Minibinder mutations at a helix and loop surface of CTP synthase

This site on CTP synthase (glutamine hydrolyzing) from the Patescibacteria group posed a problem of mixed chemistry: a binder had to cover aromatic and aliphatic side chains while accommodating the charged, mostly acidic groups beside them. Nothing was measured experimentally; all structures and binding effects were computed predictions.

Target sequence: MIILNDFSTSVRKAFTEIDSDWEDYQGLVVCGTHSPHFLDIPGQIDMLKGFRESGRPALGICFGLQLMAIECAKNVYGDKIATSEELDDRGSFIVVKLPKLHIGLFDGESYWNNYEVIPEFIEMMKRDIFTDKYFGVQFHPEYQSSKLSPHPVLKQFLEVCKTGNVE

Starting binder, 66 residues: SRAKLIKAMMGLRGKLGIDVPGREIYKLMAKIRNAESYEEIIELIKNNPNFGDHLDEFREVVDEFR

Predicted starting complex, target first:
Amino acid sequence: MIILNDFSTSVRKAFTEIDSDWEDYQGLVVCGTHSPHFLDIPGQIDMLKGFRESGRPALGICFGLQLMAIECAKNVYGDKIATSEELDDRGSFIVVKLPKLHIGLFDGESYWNNYEVIPEFIEMMKRDIFTDKYFGVQFHPEYQSSKLSPHPVLKQFLEVCKTGNVE
Amino acid sequence: SRAKLIKAMMGLRGKLGIDVPGREIYKLMAKIRNAESYEEIIELIKNNPNFGDHLDEFREVVDEFR
């Protein structure tokens, strides 16, 4: 298992509570961050492309979903200048800044984001690239996960990684 | 496939220098992704204020995916 941007270790902790063998499973998780400027963003996008094209499991959480969107726009739809208002001053913005911080519990899910993927683009991703193995969420499932009540997104993703073929 | 049509249209959009916000582009592309017929796709392009002036060029692309 490869986990990117889990600086608080919240995703690692949630996985350990669900299945202590999670590190042995093949998959990629790209976690959320509020400080993307020191990260190798092109490298993370390239890793997401590799996992998508090879059919290996990947989960994007918050910022990770936004990188999946940028990767998809560039490589599936040919939008070479696709980017985020968080990352660049110019380009085709498929990730846009919200009027105010989206934080709290909405429909049972925990949100903490200043930016979102435009809804029209999310619908295209759902049809063209999202599967049970490769998907993203804007909310933070790790904030609602506990040993007694594991978040279903994290539990289902680990099961997909456990049953996935390594070729 | 519809994703390949969208990719071809995005390539032509870049060549034509169509400079509009990403949301306006993807509003159109999402409608085209969901369109049920060739005629619906052509009508969506024709009626778009940023793409409609280039209908003849976009029609050539759409025709390859008919």

In the starting model, binder helix 1 lay against target Y77, G78 and D79, while helix 2 ran along the target from I118 to D128. Both reached target M124. Each round applied its mutations to the current lead, the best design up to that point, and was compared with it. All mutations were in the binder, and residues numbered above 66 belong to the target.

1. M10→Y + K27→Y + N34→D was strongly disfavored by the calculation. In the starting design, M10 on helix 1 touched target Y77 and D79, while on helix 2, K27 lay against E120 and N34 hydrogen-bonded to R127. Replacing flexible chains with rigid rings may have crowded the interface, but the variant could not be placed reliably, so its contacts were unknown.

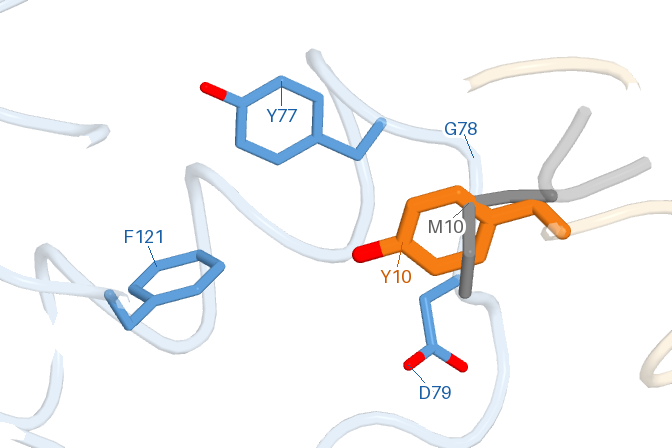
Binder M10→Y, with the old side chain in gray, the new one in orange, and target Y77, G78, D79 and F121 in blue. Dashes in these pictures mark polar contacts in a single prediction; only those that persist from model to model count as bonds in the text.

2. A3→H + Y26→T + N34→D gave a large predicted loss, with no dependable binding geometry. A3 on helix 1 had only grazed the target, but Y26 on helix 2 had nestled among target I94, I118, F121 and M124 and hydrogen-bonded to D79. Threonine was probably too short to span that patch, although the accompanying mutations could also have contributed.

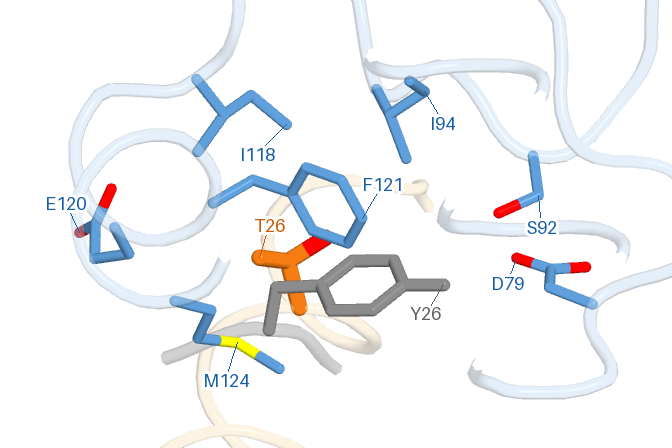
Binder Y26→T with target D79, I94, I118, F121 and M124.

3. I6→K + G22→S produced a large predicted loss and left the binder's placement uncertain. I6 on helix 1 had rested against target Y77 and M124, nonpolar surroundings where a lysine charge would likely be costly to bury. Serine added a polar group on helix 2, where glycine had just skimmed target S92, F93 and I118.

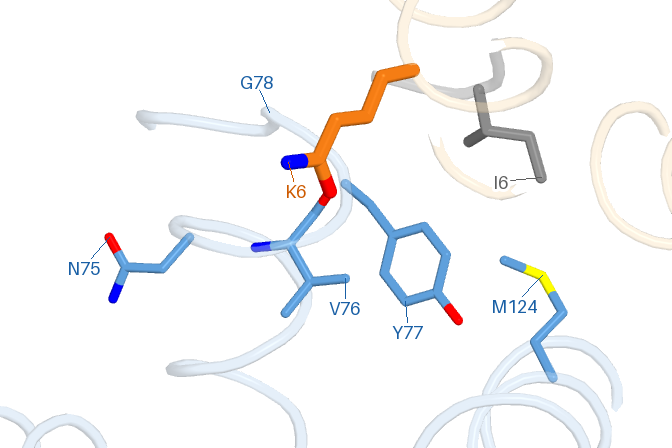
Binder I6→K near target V76, Y77, G78 and M124.

4. Y26→M + A30→K was heavily disfavored, and no trustworthy complex emerged. Methionine kept position 26 hydrophobic but lacked both the ring and the hydroxyl that had bonded to target D79. One turn along helix 2, lysine replaced an alanine that had touched target M124. Either mutation could have spoiled the fit over this nonpolar surface.

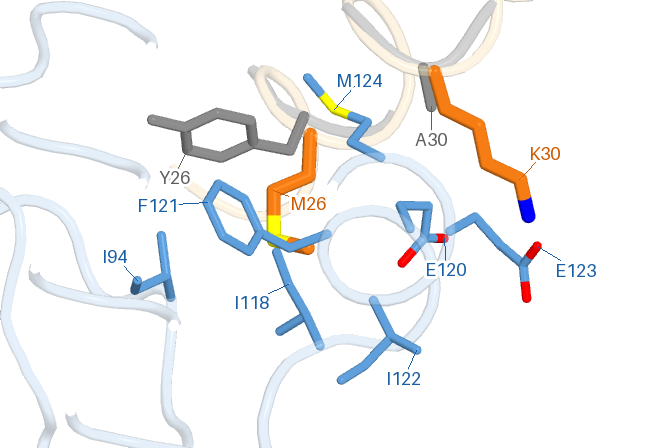
Binder Y26→M + A30→K, laid onto the earlier design's pose, with target I94, I118, E120, F121 and M124.

5. For I6→N + M29→S + R33→I, the calculation returned a large loss. I6 and the helix 2 residue M29 had both contacted target M124, and R33 had formed a salt bridge with D128. Making the hydrophobic pair polar while removing that charge plausibly mismatched both kinds of surface, though the new arrangement was too uncertain to inspect. The starting design remained the current lead.

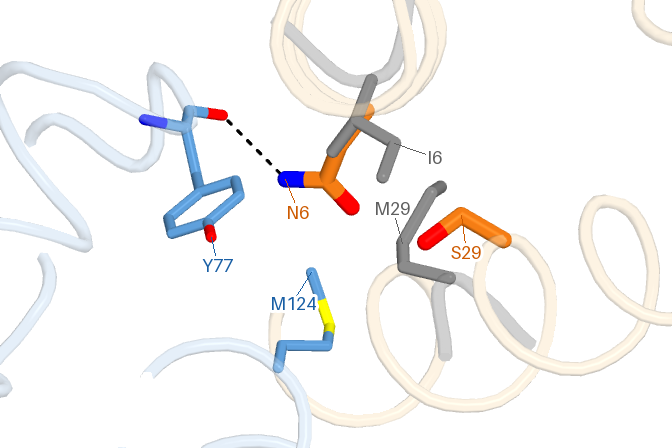
Binder I6→N + M29→S beside target Y77 and M124.

6. G14→H + A30→L was favored by the calculation and became the current lead. G14 on helix 1 had made no persistent contact, whereas histidine hydrogen-bonded to the backbone of target G78 and K80 and touched I81. Leucine kept alanine's contact with target M124 and extended to E120 and E123. Elsewhere, binder M10 reached G78, and the close approach of like charges between binder R33 and target R127 disappeared. Both larger side chains seemed to fill unused space, but their contributions could not be separated.

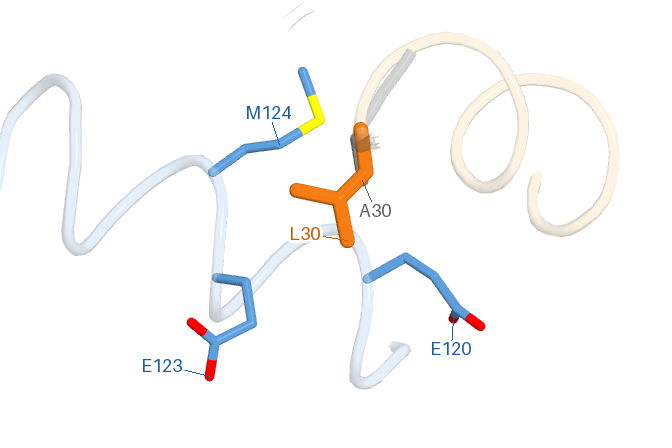
Binder A30→L with target E120, E123 and M124.

7. K7→E + M29→L + R33→Y brought a large predicted loss. On helix 1, position 7 kept target Y77 but let go of G78. Both L29 and the unchanged L30 were now without a steady contact to target M124. Y33 stayed against R127 and D128, with a hydrogen bond to D128 replacing the salt bridge. Poorer coverage of M124 was one likely cost, and adding negative charge near an acidic surface was possibly another.

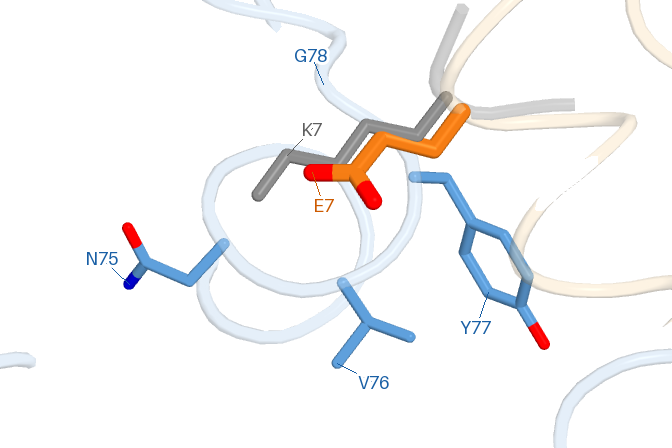
Binder K7→E alongside target N75, V76, Y77 and G78.

8. A3→S + I6→V + K7→P + Y26→K was strongly disfavored, leaving no credible docking arrangement. I6 and K7 had both leaned on target Y77, and proline, which lacks a backbone amide hydrogen, may have distorted their helix. Lysine at 26 also substituted a charged chain for the ring that had covered target I94, I118 and F121.

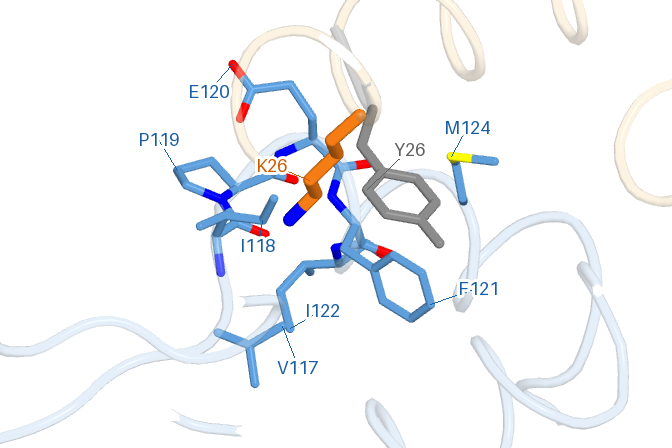
Binder Y26→K, superimposed on the earlier design's pose, with target I118, E120, F121 and M124.

9. With I6→P + R13→Y + K27→A, the predicted loss was large. P6 still met target Y77 and M124, but Y13 on helix 1 gave up arginine's salt bridge to D79 without finding another partner, and A27 scarcely reached E120. Binder H14 lost its bonds to the target backbone, M10 left G78, and R33 again approached the like-charged R127. Removing positive charges near target acids and disturbing helix 1 could both have mattered.

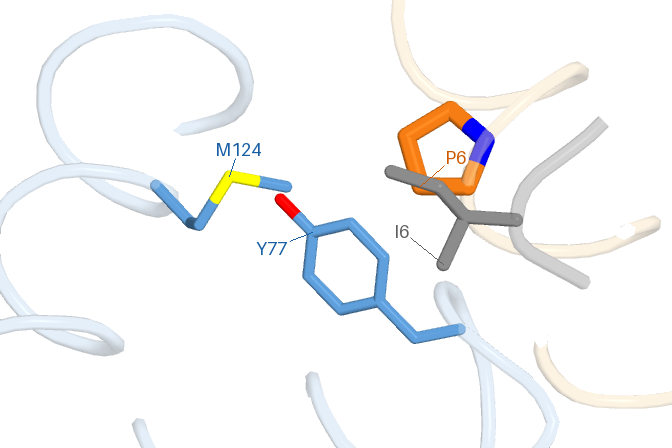
Binder I6→P next to target Y77 and M124.

10. A3→D + Y26→L + K27→A led to a large predicted loss, and the binding mode was unresolved. Leucine, although hydrophobic, may have been a poor substitute for tyrosine's broad face against target I94, I118, F121 and M124. Alanine trimmed the chain that had met E120, while aspartate put an acid at a position bordering target D128.

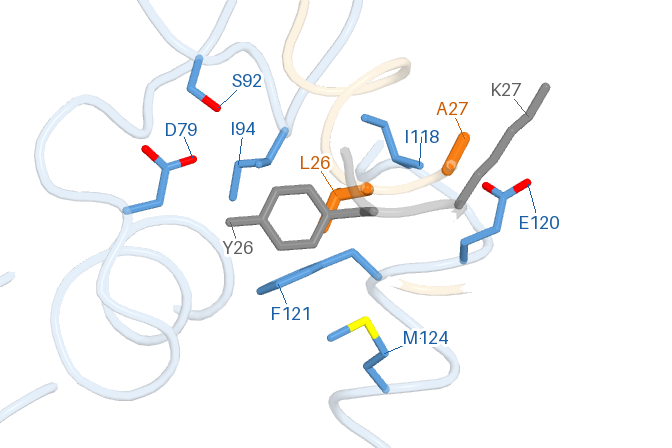
Binder Y26→L + K27→A with target D79, I94, I118, E120, F121 and M124.

11. K27→M + N34→D was strongly disfavored by the calculation. M27 still lay against target E120, and D34 exchanged a hydrogen bond to R127 for a salt bridge, so the contacts alone did not explain the result. One possibility was electrostatic: both mutations made the binder more negative opposite a largely acidic site.

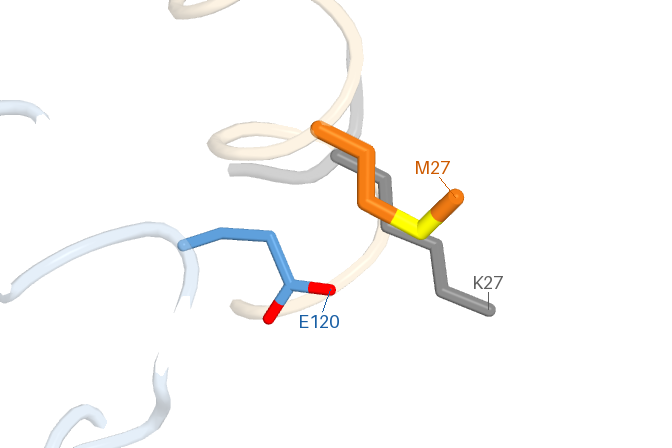
Binder K27→M beside target E120.

12. G22→L + L30→T came out as a large predicted loss, without a well-defined complex. Leucine may have been too bulky for the space between binder position 22 and target S92, F93 and I118. Threonine at 30 was shorter, more polar and less suited to a helix than the leucine that had spanned target E120, E123 and M124.

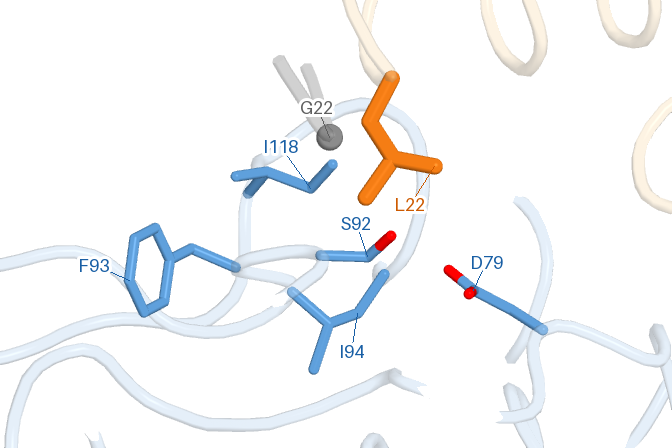
Binder G22→L near target S92, F93, I94 and I118.

13. L30→A + N34→D was heavily disfavored. Returning to alanine preserved the contact with target M124 but gave up E120 and E123, and binder R23 also lost its packing against E120. D34 again formed a salt bridge with target R127. Reduced coverage of the target helix offered a reasonable explanation, though a cost from aspartate could not be excluded.

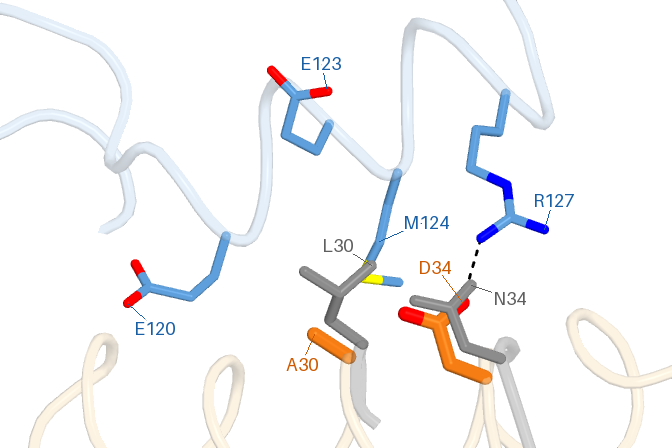
Binder L30→A + N34→D with target E120, E123, M124 and R127.

14. M10→E + R13→K + H14→L + R23→Q yielded a large predicted loss and no reliable orientation. Glutamate introduced an acid where methionine had touched target D79, lysine shortened D79's salt-bridge partner, and leucine could not reproduce histidine's hydrogen bonds. On helix 2, glutamine removed the charge paired with target E120. Together these suggested a poorer polar match. The round 6 design remained the current lead.

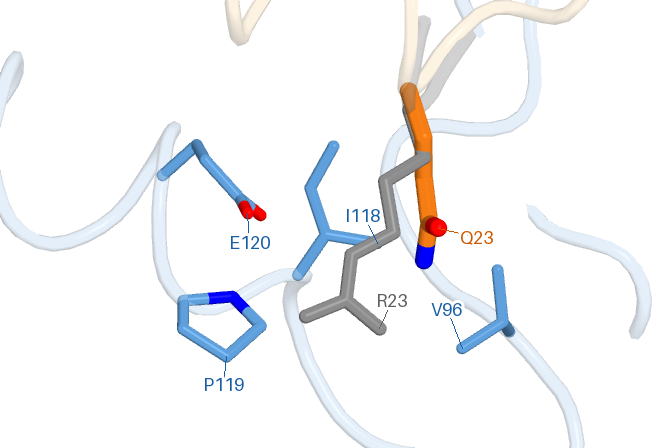
Binder R23→Q, overlaid on the earlier design's pose, with target V96, I118, P119 and E120.

15. Y26→W + K27→R + R33→H + N34→D gave a predicted gain, and all four mutations were carried forward. Tryptophan lost tyrosine's hydrogen bond to target D79 but retained its packing partners and added Y77, suggesting that a broad ring mattered more than the hydroxyl. R27 made a salt bridge to E120 that lysine had not. H33 traded the D128 salt bridge for a hydrogen bond and reached M124, while D34 paired with R127, which binder L30 now also touched. Binder H14 lost its contacts with G78, K80 and I81. No single mutation could be credited, and N34→D had also appeared in several disfavored combinations.

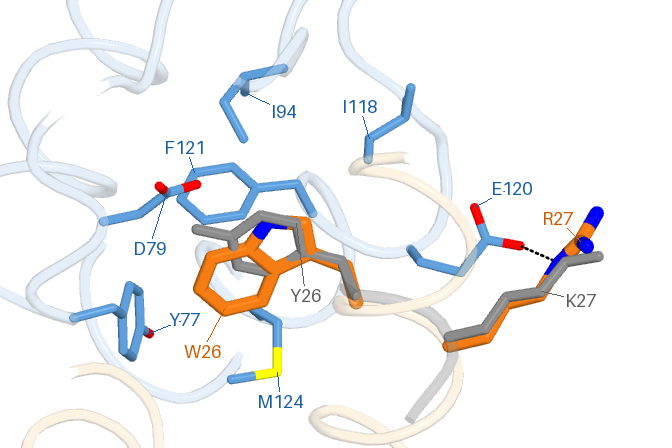
Binder Y26→W + K27→R with target Y77, D79, I94, I118, E120, F121 and M124.

16. M10→I + V20→A + G22→A was favored over the current lead and was kept. I10 held target D79 but not methionine's contact with Y77. A22 settled against F93, which glycine had only brushed, perhaps because a methyl group suited the small gap. Loop position 20 had no lasting target contact before or after. Binder I6 regained contact with target M124, and H14 hydrogen-bonded to D79, so part of the gain may have been indirect.

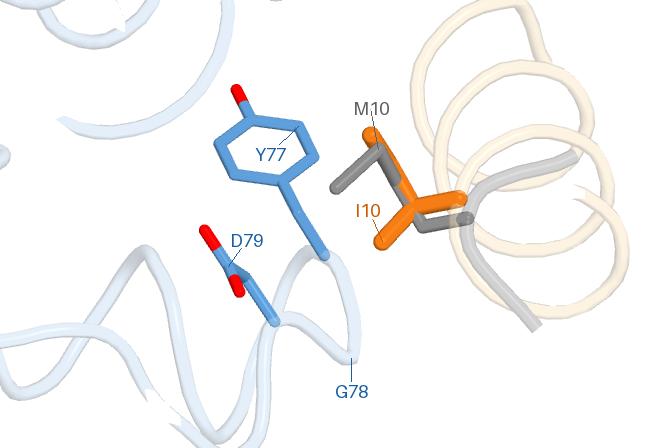
Binder M10→I alongside target Y77, G78 and D79.

The round 16 design was the best overall, with a confidently modelled interface and a large predicted gain over the start. It carried M10→I + G14→H + V20→A + G22→A + Y26→W + K27→R + A30→L + R33→H + N34→D.

Final binder: SRAKLIKAMIGLRHKLGIDAPAREIWRLMLKIHDAESYEEIIELIKNNPNFGDHLDEFREVVDEFR

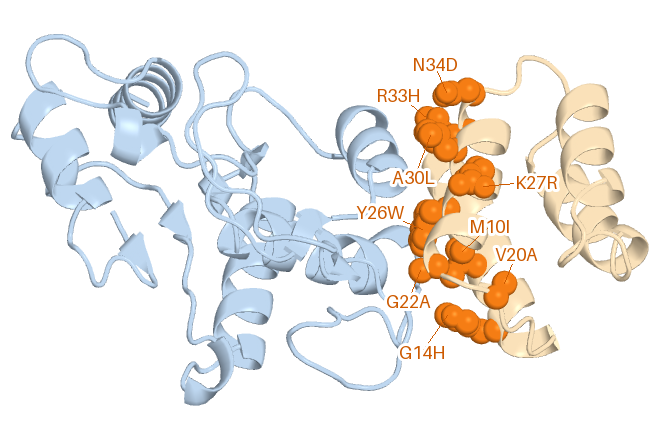
The whole final complex, with the target in pale blue, the binder in pale orange and side chains that differ from the start as orange spheres.

Because mutations always came in groups, the preferences of individual positions remained inferences. The predictions favored a hydrophobic center: a large aromatic at binder position 26 against target Y77, I94, I118, F121 and M124, supported by isoleucine at 6 and leucine at 30. Around it, they favored arginines at 23 and 27 for target E120, and hydrogen-bonding histidines at 14 and 33 for D79 and D128. A small side chain at 22 met F93, lysine at 7 lay along Y77, and a nonpolar residue at 10 sat against D79. Aspartate at 34 complemented R127, but was favored only alongside W26, R27 and H33.

The predictions disfavored combinations that removed the ring at 26, shortened 30, put a polar residue at 6 or a bulky one at 22, introduced proline into helix 1, or stripped positive charge from the positions facing target E120.